Designing a nanobody against a PilZ domain-containing protein

The target is a PilZ domain-containing protein from Burkholderiaceae, or possibly one domain of it: MQPDIIARVTMFASDAGGKSLAIPPVRYGCPLFINGQGFDCRLLLDQVGHGLDLGATAEVPIKFLYFDLVKGLLAPGVRFTLWEMRHFADGEILQVCRFL

The starting binder is this nanobody, numbered sequentially along its chain: QVQLVESGGGLVQTGDSLRLSCAASGRTSSIKTMGWFRQAPGKERELVAAIIWSIGAAYYADFAKGRFTISRDNAKNMLYLRMSSLKPEDTAVYYCAAKKYYILGPPYELYGYWGQGTQVTVSS

Structure prediction before any mutation:
């Protein structure tokens, strides 16, 4: 699966209100919020070869479920948040992998 | 400031079909995703189906796949749920809901507007 962006993702530590467990090295679906708007995405952690530990920072390939809905908000340096039941990670776009 | 009104519920028999409607009014330009939820007596409210308003992309709960179809009419600001092959376990109050995000799946806490619900009862 080709990613739409590569982003620096920082997981909250457990005591900072993050998730209870590390994310396994799978395609992990979650909401992503940019500039007050929200979109479905997948963290392509199967391509990284390891999961995301609590409190860790990693470069993560991300695929949006519907790229055309979000593409106008994507650029290097744009910040976003990741949510499931709560805000569990922050992110910064490093690279946009597709034509906008 | 968005109002949602469901209609089309009623009493039907096992195997019947039924179409629910939801009229949206007010500041509908803020709506990005709409969905149908249901709540049976003694159960938690659960997502049935959702649709991204602009592109018509849809998501279905496992129990709804192959039996239910969500659709919308942008010009009329109407959301629909066509239910077929109804079973007694489909008995519930069905709610129309809307949110300002392009997110088809959970969590349902992101839905900011809710209708009052319409009862569907499926007799055996």
């Amino acid at each position: 699966m080709q990613p739409d962006i590569i982003a620096r993702v920082t997981m909250f530590a457990s005591d900072a209100g993050g998730k209870s467990l590390a994310i396994p090295p799978v395609r992990y679906g979650c909401p992503l919020f940019i500039n007050g708007q929200g979109f479905d995405c997948r963290l392509l952690l199967d391509q990284v070869g390891h999961g995301l530990d609590l409190g860790a920072t990693a470069e993560v390939p991300i695929k949006f479920l519907y790229f055309d809905l979000v593409k106008g908000l994507l650029a290097p340096g744009v910040r976003f948040t990741l949510w499931e039941m709560r805000h569990f990670a922050d992110g910064e776009i490093l690279q946009v992998c597709r034509f906008l | 400031q968005v109002q949602l009104v469901e209609s089309g519920g009623g009493l039907v028999q096992t195997g019947d079909s039924l179409r629910l409607s939801c009229a949206a009014s007010g500041r509908t330009s803020s709506i990005k995703t709409m969905g149908w939820f249901r709540q049976a007596p003694g159960k938690e409210r659960e997502l049935v189906a959702a649709i991204i308003w602009s592109i018509g992309a849809a998501y279905y709960a496992d129990f709804a796949k192959g039996r239910f179809t969500i659709s919308r009419d942008n010009a009329k600001n109407m959301l629909y749920l066509r239910m077929s092959s109804l079973k007694p376990e489909d008995t519930a109050v069905y709610y129309c809901a809307a949110k300002k995000y392009y997110i088809l799946g959970p969590p349902y806490e992101l839905y900011g507007y809710w209708g009052q619900g319409t009862q569907v009862t499926v007799s055996s």

Every structure and binding outcome here comes from computation rather than experiment.

The first mutant changes the binder's Lys100 to Gln, Tyr101 to Val and Glu109 to Pro, all in CDR3. The predicted effect on binding is strongly unfavorable. In the starting design, the backbone of Lys100 hydrogen-bonds to target Gln37, Tyr101 rests against target Phe33, Gln37 and Gly38, and Glu109 only grazes target Met85. The mutant has no reliable pose. Valine offers much less surface than tyrosine and proline restricts the backbone, but the substitutions cannot be judged separately. The starting design remains the running best.

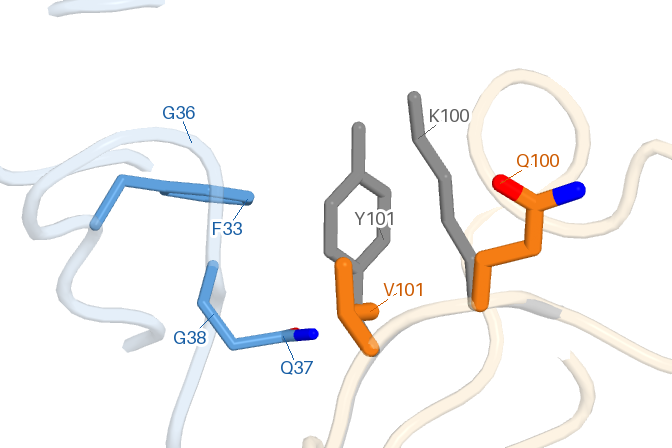
Binder Tyr101 to Val and Lys100 to Gln are laid onto the earlier pose near target Phe33, Gln37 and Gly38, with old side chains gray, new ones orange and target residues blue. Throughout, dashed lines are the polar contacts of just the one model drawn; the discussion ignores those that don't recur across predictions.

The next mutant changes binder Ile103 to Val. All told, it is predicted to bind no differently. Isoleucine lies against Pro31, Phe33, Gly38, Phe39 and Asp40 on the target's strands. Valine, one carbon smaller, keeps Pro31, Gly38 and Phe39, which suggests that a compact branched side chain is enough here. The substitution is not kept.

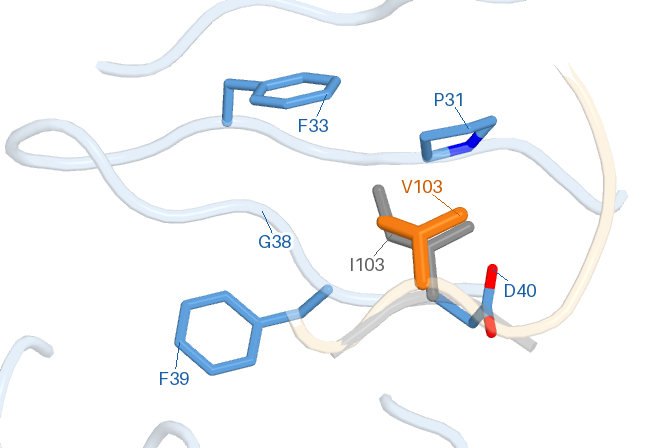
Binder Ile103 to Val is shown with target Pro31, Phe33, Gly38, Phe39 and Asp40.

Changing binder Ile103 to Gly gives what looks, in the model, like a far worse binder than the running best. No dependable pose emerges. Glycine has no side chain to cover target Pro31 and Phe39, and it makes the loop more flexible, so the position probably tolerates trimming only while some nonpolar bulk remains. Ile103 stays.

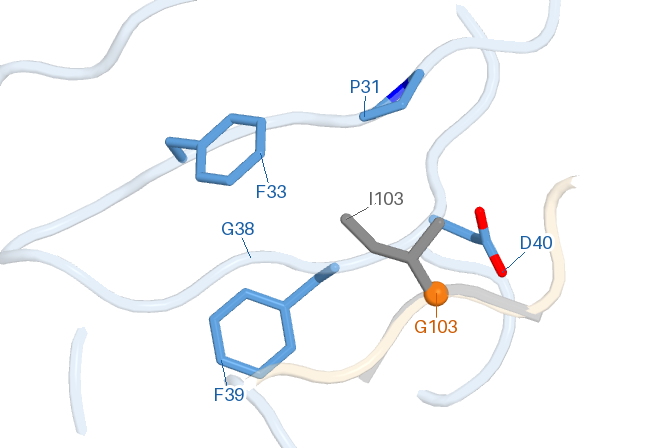
Binder Ile103 to Gly is laid onto the earlier pose beside target Pro31, Phe33 and Phe39.

A mutant with binder Ile52 to Phe and Tyr101 to Phe is predicted to bind much worse. Ile52, in CDR2, normally meets the target's loop residue Tyr66 and helix residue Leu69, while Tyr101 covers target Phe33, Gln37 and Gly38. The new pose is uncertain. A ring may crowd position 52, or the tyrosine hydroxyl may matter at 101. Both substitutions are dropped.

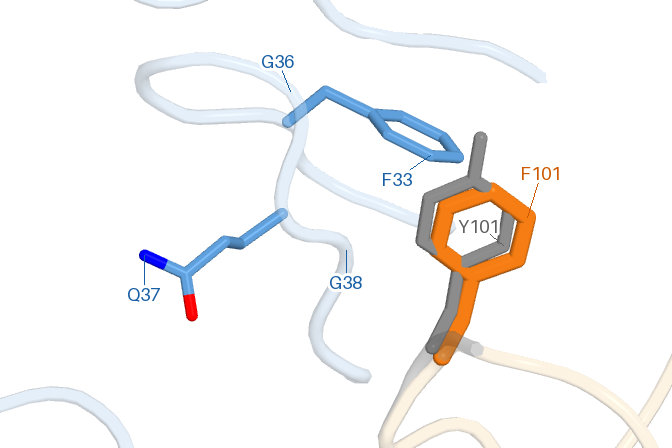
Binder Tyr101 to Phe is shown near target Phe33, Gln37 and Gly38.

Computationally, the binder carrying Tyr102 to Ile compares very unfavorably with the running best. Tyr102 touches target Gln37, Phe39 and Leu69, and its backbone hydrogen-bonds to that of target Gly38. The mutant cannot be placed with confidence. Isoleucine is also hydrophobic, but its branched shape may be a poor replacement for a long, flat ring. Tyr102 stays.

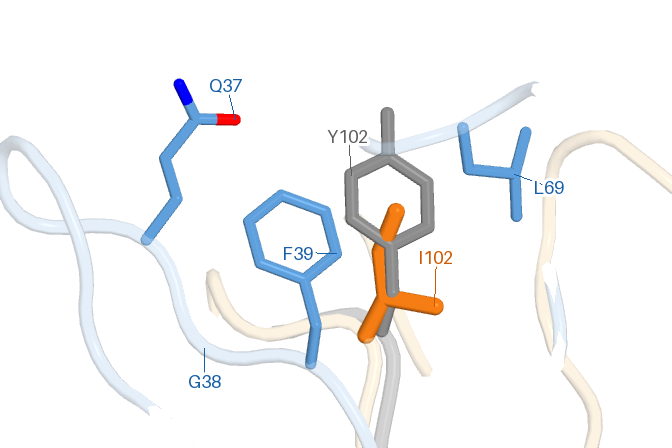
Binder Tyr102 to Ile is shown with target Gln37, Gly38, Phe39 and Leu69.

Next come binder Ala58 to Thr, Ile103 to Val and Pro107 to Tyr together. Their predicted effect on binding is favorable. Position 58, in CDR2, makes no lasting contact with either side chain, and Val103 keeps most of isoleucine's neighbors. Where Pro107 only brushed target Pro31 and Glu84, tyrosine settles against both and against Trp83. Binder Leu110, already on target Phe33, now reaches Trp83 too. The added aromatic surface is a plausible explanation, although Tyr107 is not tested alone. This mutant becomes the running best.

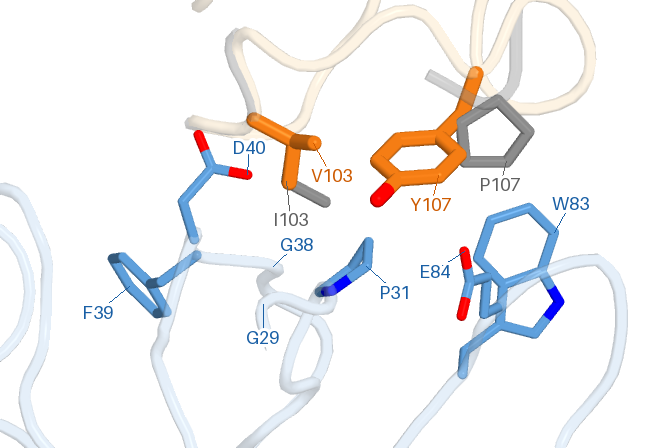
Binder Ile103 to Val and Pro107 to Tyr are shown with target Pro31, Phe39, Trp83 and Glu84.

The following mutant changes binder Lys99 to Gln. All told, it is expected to bind far more weakly. Lys99 has no persistent contact with the target, yet replacing it leaves no trustworthy pose. The contacts do not explain this, though the lysine might help shape CDR3 from its base. It is retained.

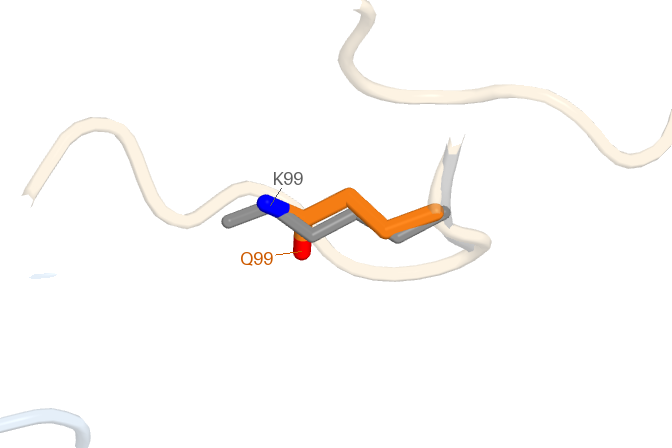
Binder Lys99 to Gln is laid onto the earlier pose, with no target residue close enough to draw.

With binder Tyr101 to Phe and Leu104 to Phe, the modelled mutant looks like a much worse binder than the running best. Tyr101 had covered target Phe33, Gln37 and Gly38, while Leu104 had touched target Tyr66 and made a backbone hydrogen bond to target Asp40. The pose is now unresolved. Phe101 has appeared in both unfavorable pairs, which casts suspicion on losing the hydroxyl, but a bulkier residue at 104 could also disturb the fit. Neither substitution is kept.

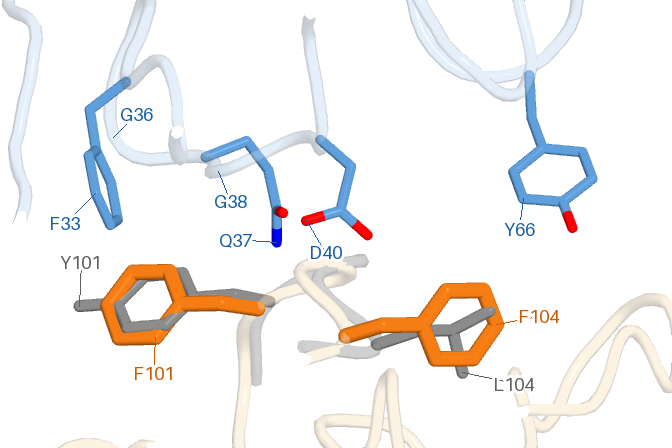
Binder Tyr101 to Phe and Leu104 to Phe are laid onto the earlier pose near target Phe33, Gln37, Asp40 and Tyr66.

The mutant with binder Ser30 to Ile is predicted to bind about as well as the running best. Neither side chain at this CDR1 position stays in touch with the target, so the added hydrophobic surface presumably has nothing to bury itself against. Ser30 stays.

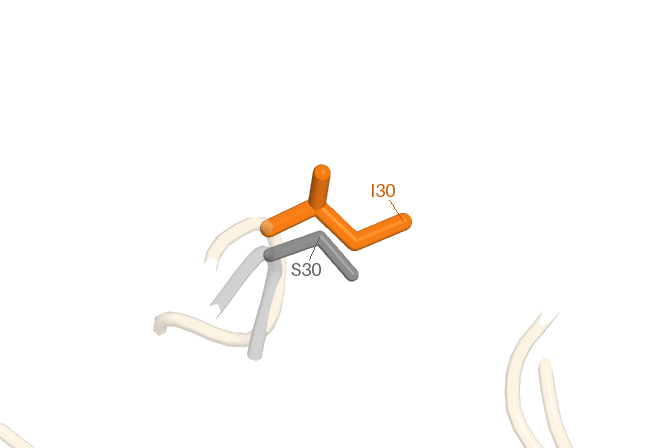
Binder Ser30 to Ile is shown, with no target residue close enough to draw.

Binder Tyr102 to Ile is now tried on the current running best, and the computed comparison is again very unfavorable. This time there is a pose to examine. Isoleucine keeps the backbone hydrogen bond to target Gly38, adds one to Asp40, and still touches Phe39 and Leu69. However, it no longer lies against target Gln37, and binder Lys100 loses its backbone hydrogen bond to that residue. The ring may therefore help seat this stretch of CDR3 against Gln37. The substitution is discarded.

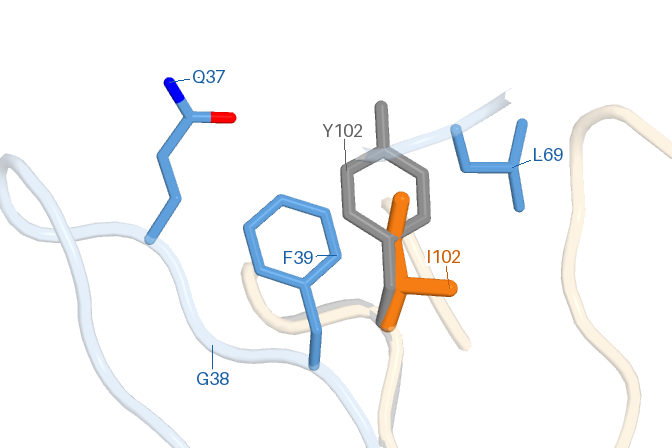
Binder Tyr102 to Ile is shown beside target Gln37, Gly38, Phe39 and Leu69.

For binder Tyr102 to Phe, the predicted effect on binding is essentially nil. Phenylalanine preserves the contacts with target Gln37, Phe39 and Leu69 and the backbone hydrogen bond to Gly38. Set beside isoleucine, this suggests that the ring matters and the hydroxyl is dispensable. The running best keeps its tyrosine.

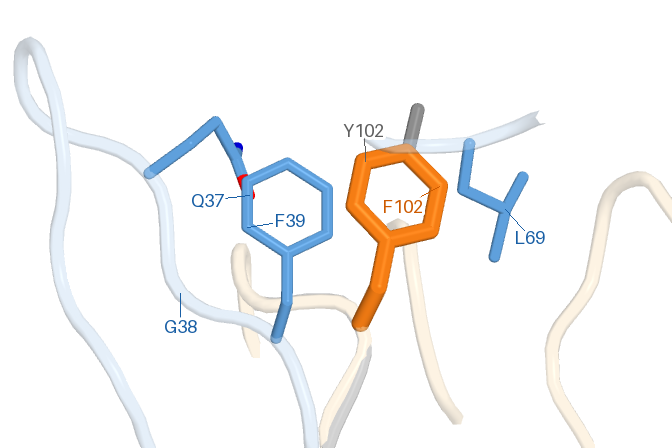
Binder Tyr102 to Phe is shown with target Gln37, Gly38, Phe39 and Leu69.

Another mutant combines binder Tyr108 to Leu and Leu110 to His. All told, it is predicted to bind more strongly. Position 108 has no regular target contact before or after. His110 keeps leucine's contacts with target Phe33 and Trp83, adds Pro31, and hydrogen-bonds to the backbone of Glu84. Binder Glu109 now rests on target Met85, while binder Tyr107 gives up Trp83. Histidine can both pack as a ring and form hydrogen bonds, which seems to suit aromatic residues next to an accessible backbone, although Leu108 may contribute indirectly. Both substitutions enter the running best.

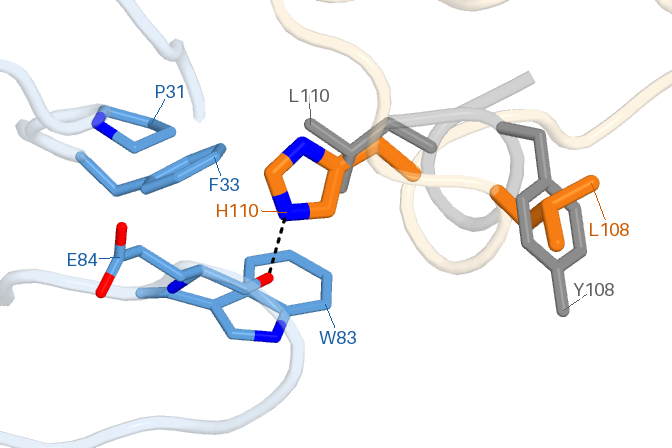
Binder Leu110 to His and Tyr108 to Leu are shown with target Pro31, Phe33, Trp83 and Glu84.

Changing binder Tyr107 to Trp yields what looks, by prediction, like a better binder than the running best. At this stage tyrosine touches target Pro31 and Glu84 and hydrogen-bonds to Glu84. Tryptophan gives up that bond but keeps both neighbors and extends to Met85. Binder His110 also gains contact with target Glu84 and a hydrogen bond to the backbone of Trp83. The broader ring and the closer fit of His110 apparently outweigh the lost bond. Trp107 is carried forward.

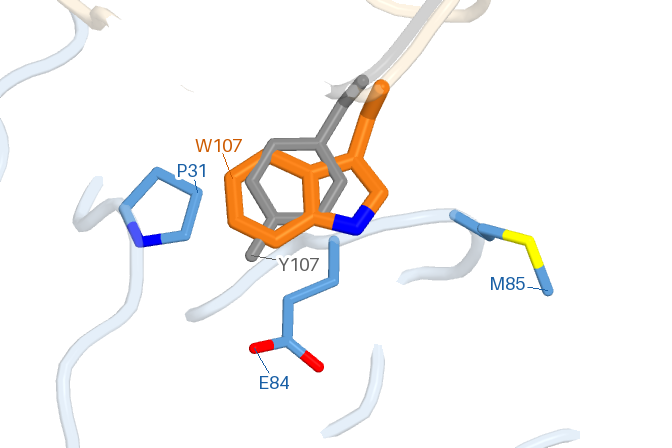
Binder Tyr107 to Trp is shown with target Pro31, Glu84 and Met85.

The mutant with binder Tyr102 to Glu is predicted to bind far worse, and it has no convincing pose. It replaces the ring that met target Gln37, Phe39 and Leu69 with a charged group, which is probably costly to bury against the nonpolar Phe39 and Leu69. Tyr102 is retained.

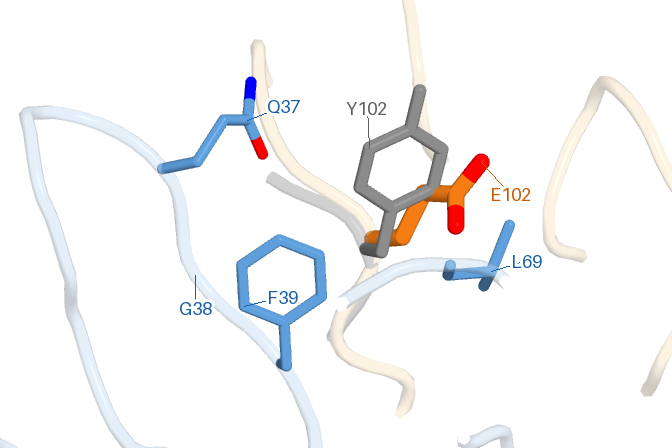
Binder Tyr102 to Glu is laid onto the earlier pose near target Gln37, Phe39 and Leu69.

Computationally, the binder carrying Tyr101 to Ser fares much worse than the running best. Tyr101 by now touches target Trp83 as well as Phe33, Gln37 and Gly38, and with serine the pose becomes unreliable. Because this substitution is made alone, it shows that position 101 matters in its own right. A hydroxyl without the ring presumably cannot span this aromatic patch. Tyr101 stays.

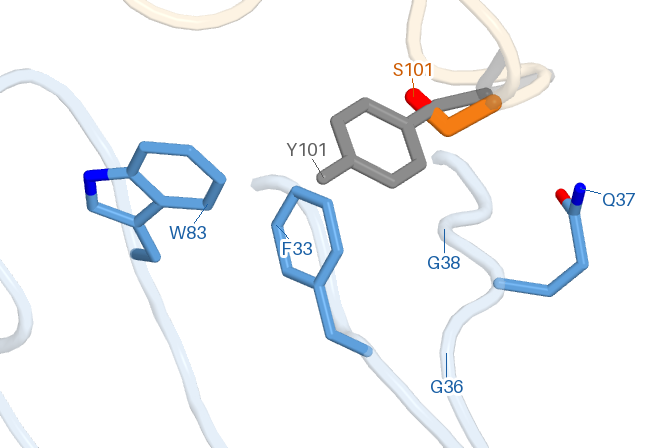
Binder Tyr101 to Ser is laid onto the earlier pose beside target Phe33, Gln37, Gly38 and Trp83.

The next mutant carries binder Lys100 to Glu, Tyr101 to Arg and His110 to Lys. The predicted effect on binding is strongly unfavorable, and no clear pose is found. The charge reverses at position 100, whose backbone bonded to target Gln37, and both rings that met target Phe33 and Trp83 give way to flexible, positive side chains. These probably fit the aromatic surface poorly, but the blame cannot be divided. None is kept.

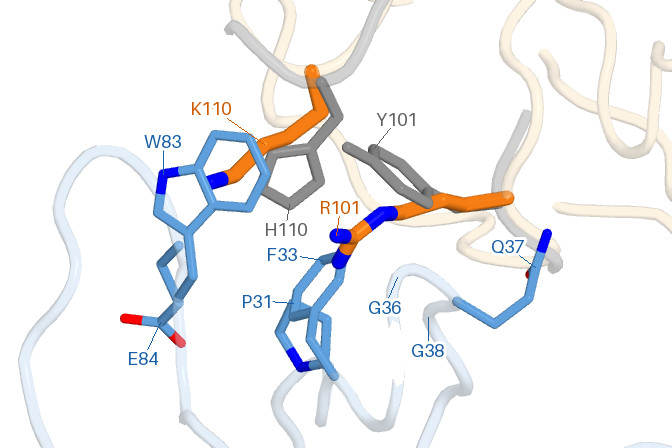
Binder Tyr101 to Arg and His110 to Lys are laid onto the earlier pose near target Phe33, Gln37, Trp83 and Glu84.

Binder Tyr102 to Phe is then paired with Val103 to Trp. All told, this mutant is expected to bind far more weakly, and its placement is uncertain. Phe102 alone was tolerated in an earlier background, so suspicion falls on tryptophan, which may be too large for valine's place against target Pro31, Gly38 and Phe39. The running best is unchanged.

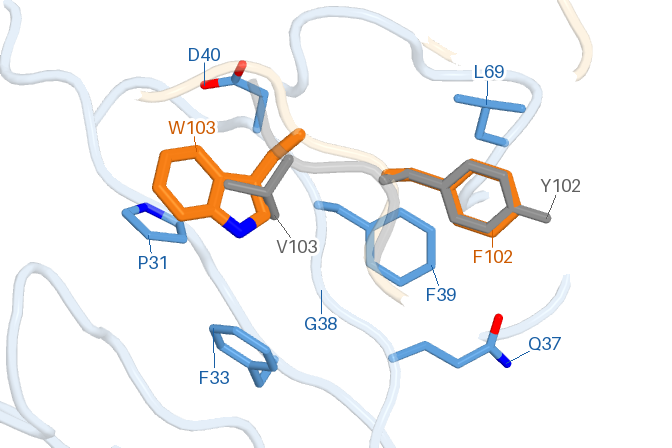
Binder Val103 to Trp and Tyr102 to Phe are shown with target Pro31, Gly38, Phe39 and Leu69.

With binder Lys100 to Asn and Tyr101 to Leu, the model suggests a much worse binder than the running best. Asn100 loses the backbone hydrogen bond to target Gln37 and hardly reaches it, although binder Tyr102 picks up such a bond. Leu101 keeps target Phe33 and Gln37 but loses Gly38 and Trp83. Binder His110 also loses its packing against target Trp83 and Glu84 and its bond to the Trp83 backbone. The pair seems to loosen contacts well beyond its own positions, and it is dropped.

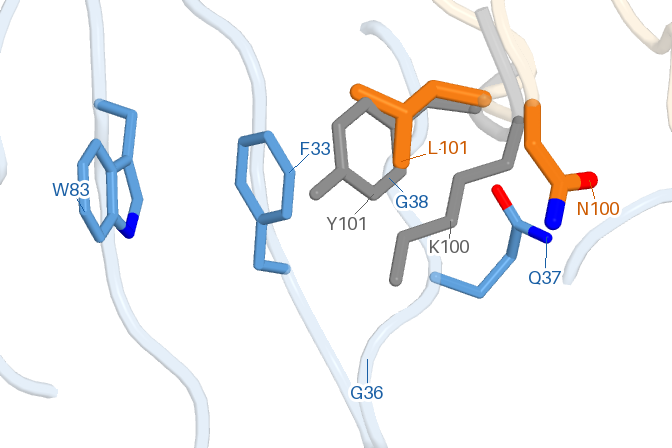
Binder Tyr101 to Leu and Lys100 to Asn are shown with target Phe33, Gln37, Gly38 and Trp83.

A mutant with binder Ile55 to Val, Val103 to Arg and Trp107 to Tyr is predicted to bind far worse, with no settled pose. It shortens a CDR2 side chain that met target Tyr66 and Leu69, brings a long charged one to target Pro31 and Phe39, and reverses the favorable substitution beside target Met85. Arginine on a largely nonpolar site is a likely cause, though all three may contribute. None is adopted.

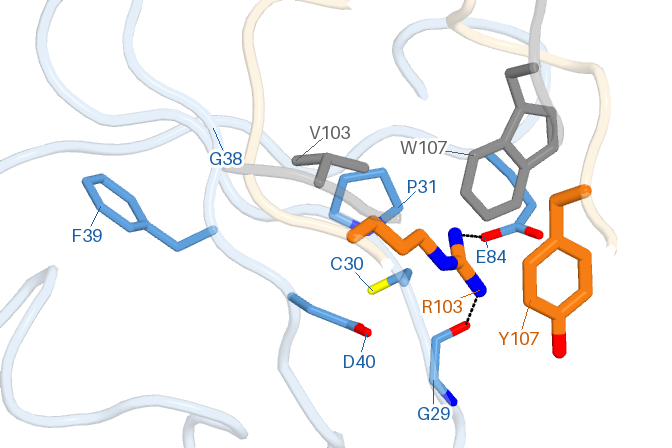
Binder Val103 to Arg and Trp107 to Tyr are laid onto the earlier pose near target Pro31, Phe39, Asp40 and Glu84.

The best design overall carries Ala58 to Thr, Ile103 to Val, Pro107 to Trp, Tyr108 to Leu and Leu110 to His. It is predicted to bind far better than the start, with a confidently modelled interface.

Its sequence is: QVQLVESGGGLVQTGDSLRLSCAASGRTSSIKTMGWFRQAPGKERELVAAIIWSIGATYYADFAKGRFTISRDNAKNMLYLRMSSLKPEDTAVYYCAAKKYYVLGPWLEHYGYWGQGTQVTVSS

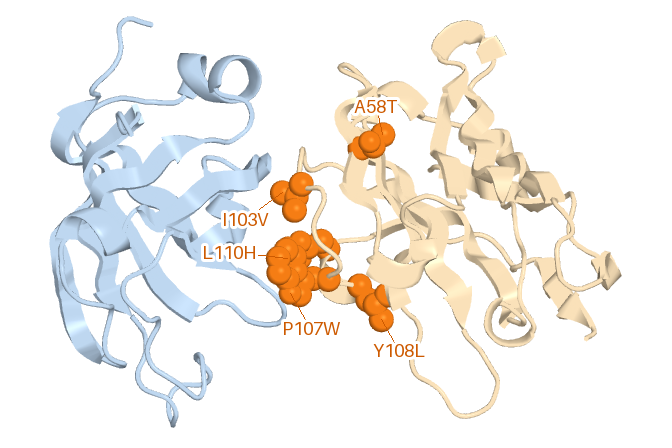
The whole final complex is shown with the target pale blue, the binder pale orange and the side chains that differ from the start as orange spheres.

For this target, the predictions favor a CDR3 whose backbone, at binder positions 100, 102 and 104, hydrogen-bonds to target Gln37, Gly38 and Asp40. They favor tyrosine at binder 101 against target Phe33 and Trp83, tyrosine or phenylalanine at 102 against target Gln37, Phe39 and Leu69, and valine or isoleucine at 103 against target Pro31 and Phe39. The predicted gains come with new contacts around target Trp83, Glu84 and Met85, where the best design has a broad tryptophan ring at binder 107 and a hydrogen-bonding histidine at 110. In CDR2, binder Ile52 and Ile55 cover target Tyr66 and Leu69, with Ala57 also on Tyr66, though none is tested alone.

The predictions disfavor removing the rings at binder 101 or 102, putting glycine at 103, and replacing Lys99 with glutamine, despite its lack of target contact. On the less certain evidence of combined substitutions, they also argue against very bulky or charged side chains at 103, lysine at 110, and even phenylalanine at 101.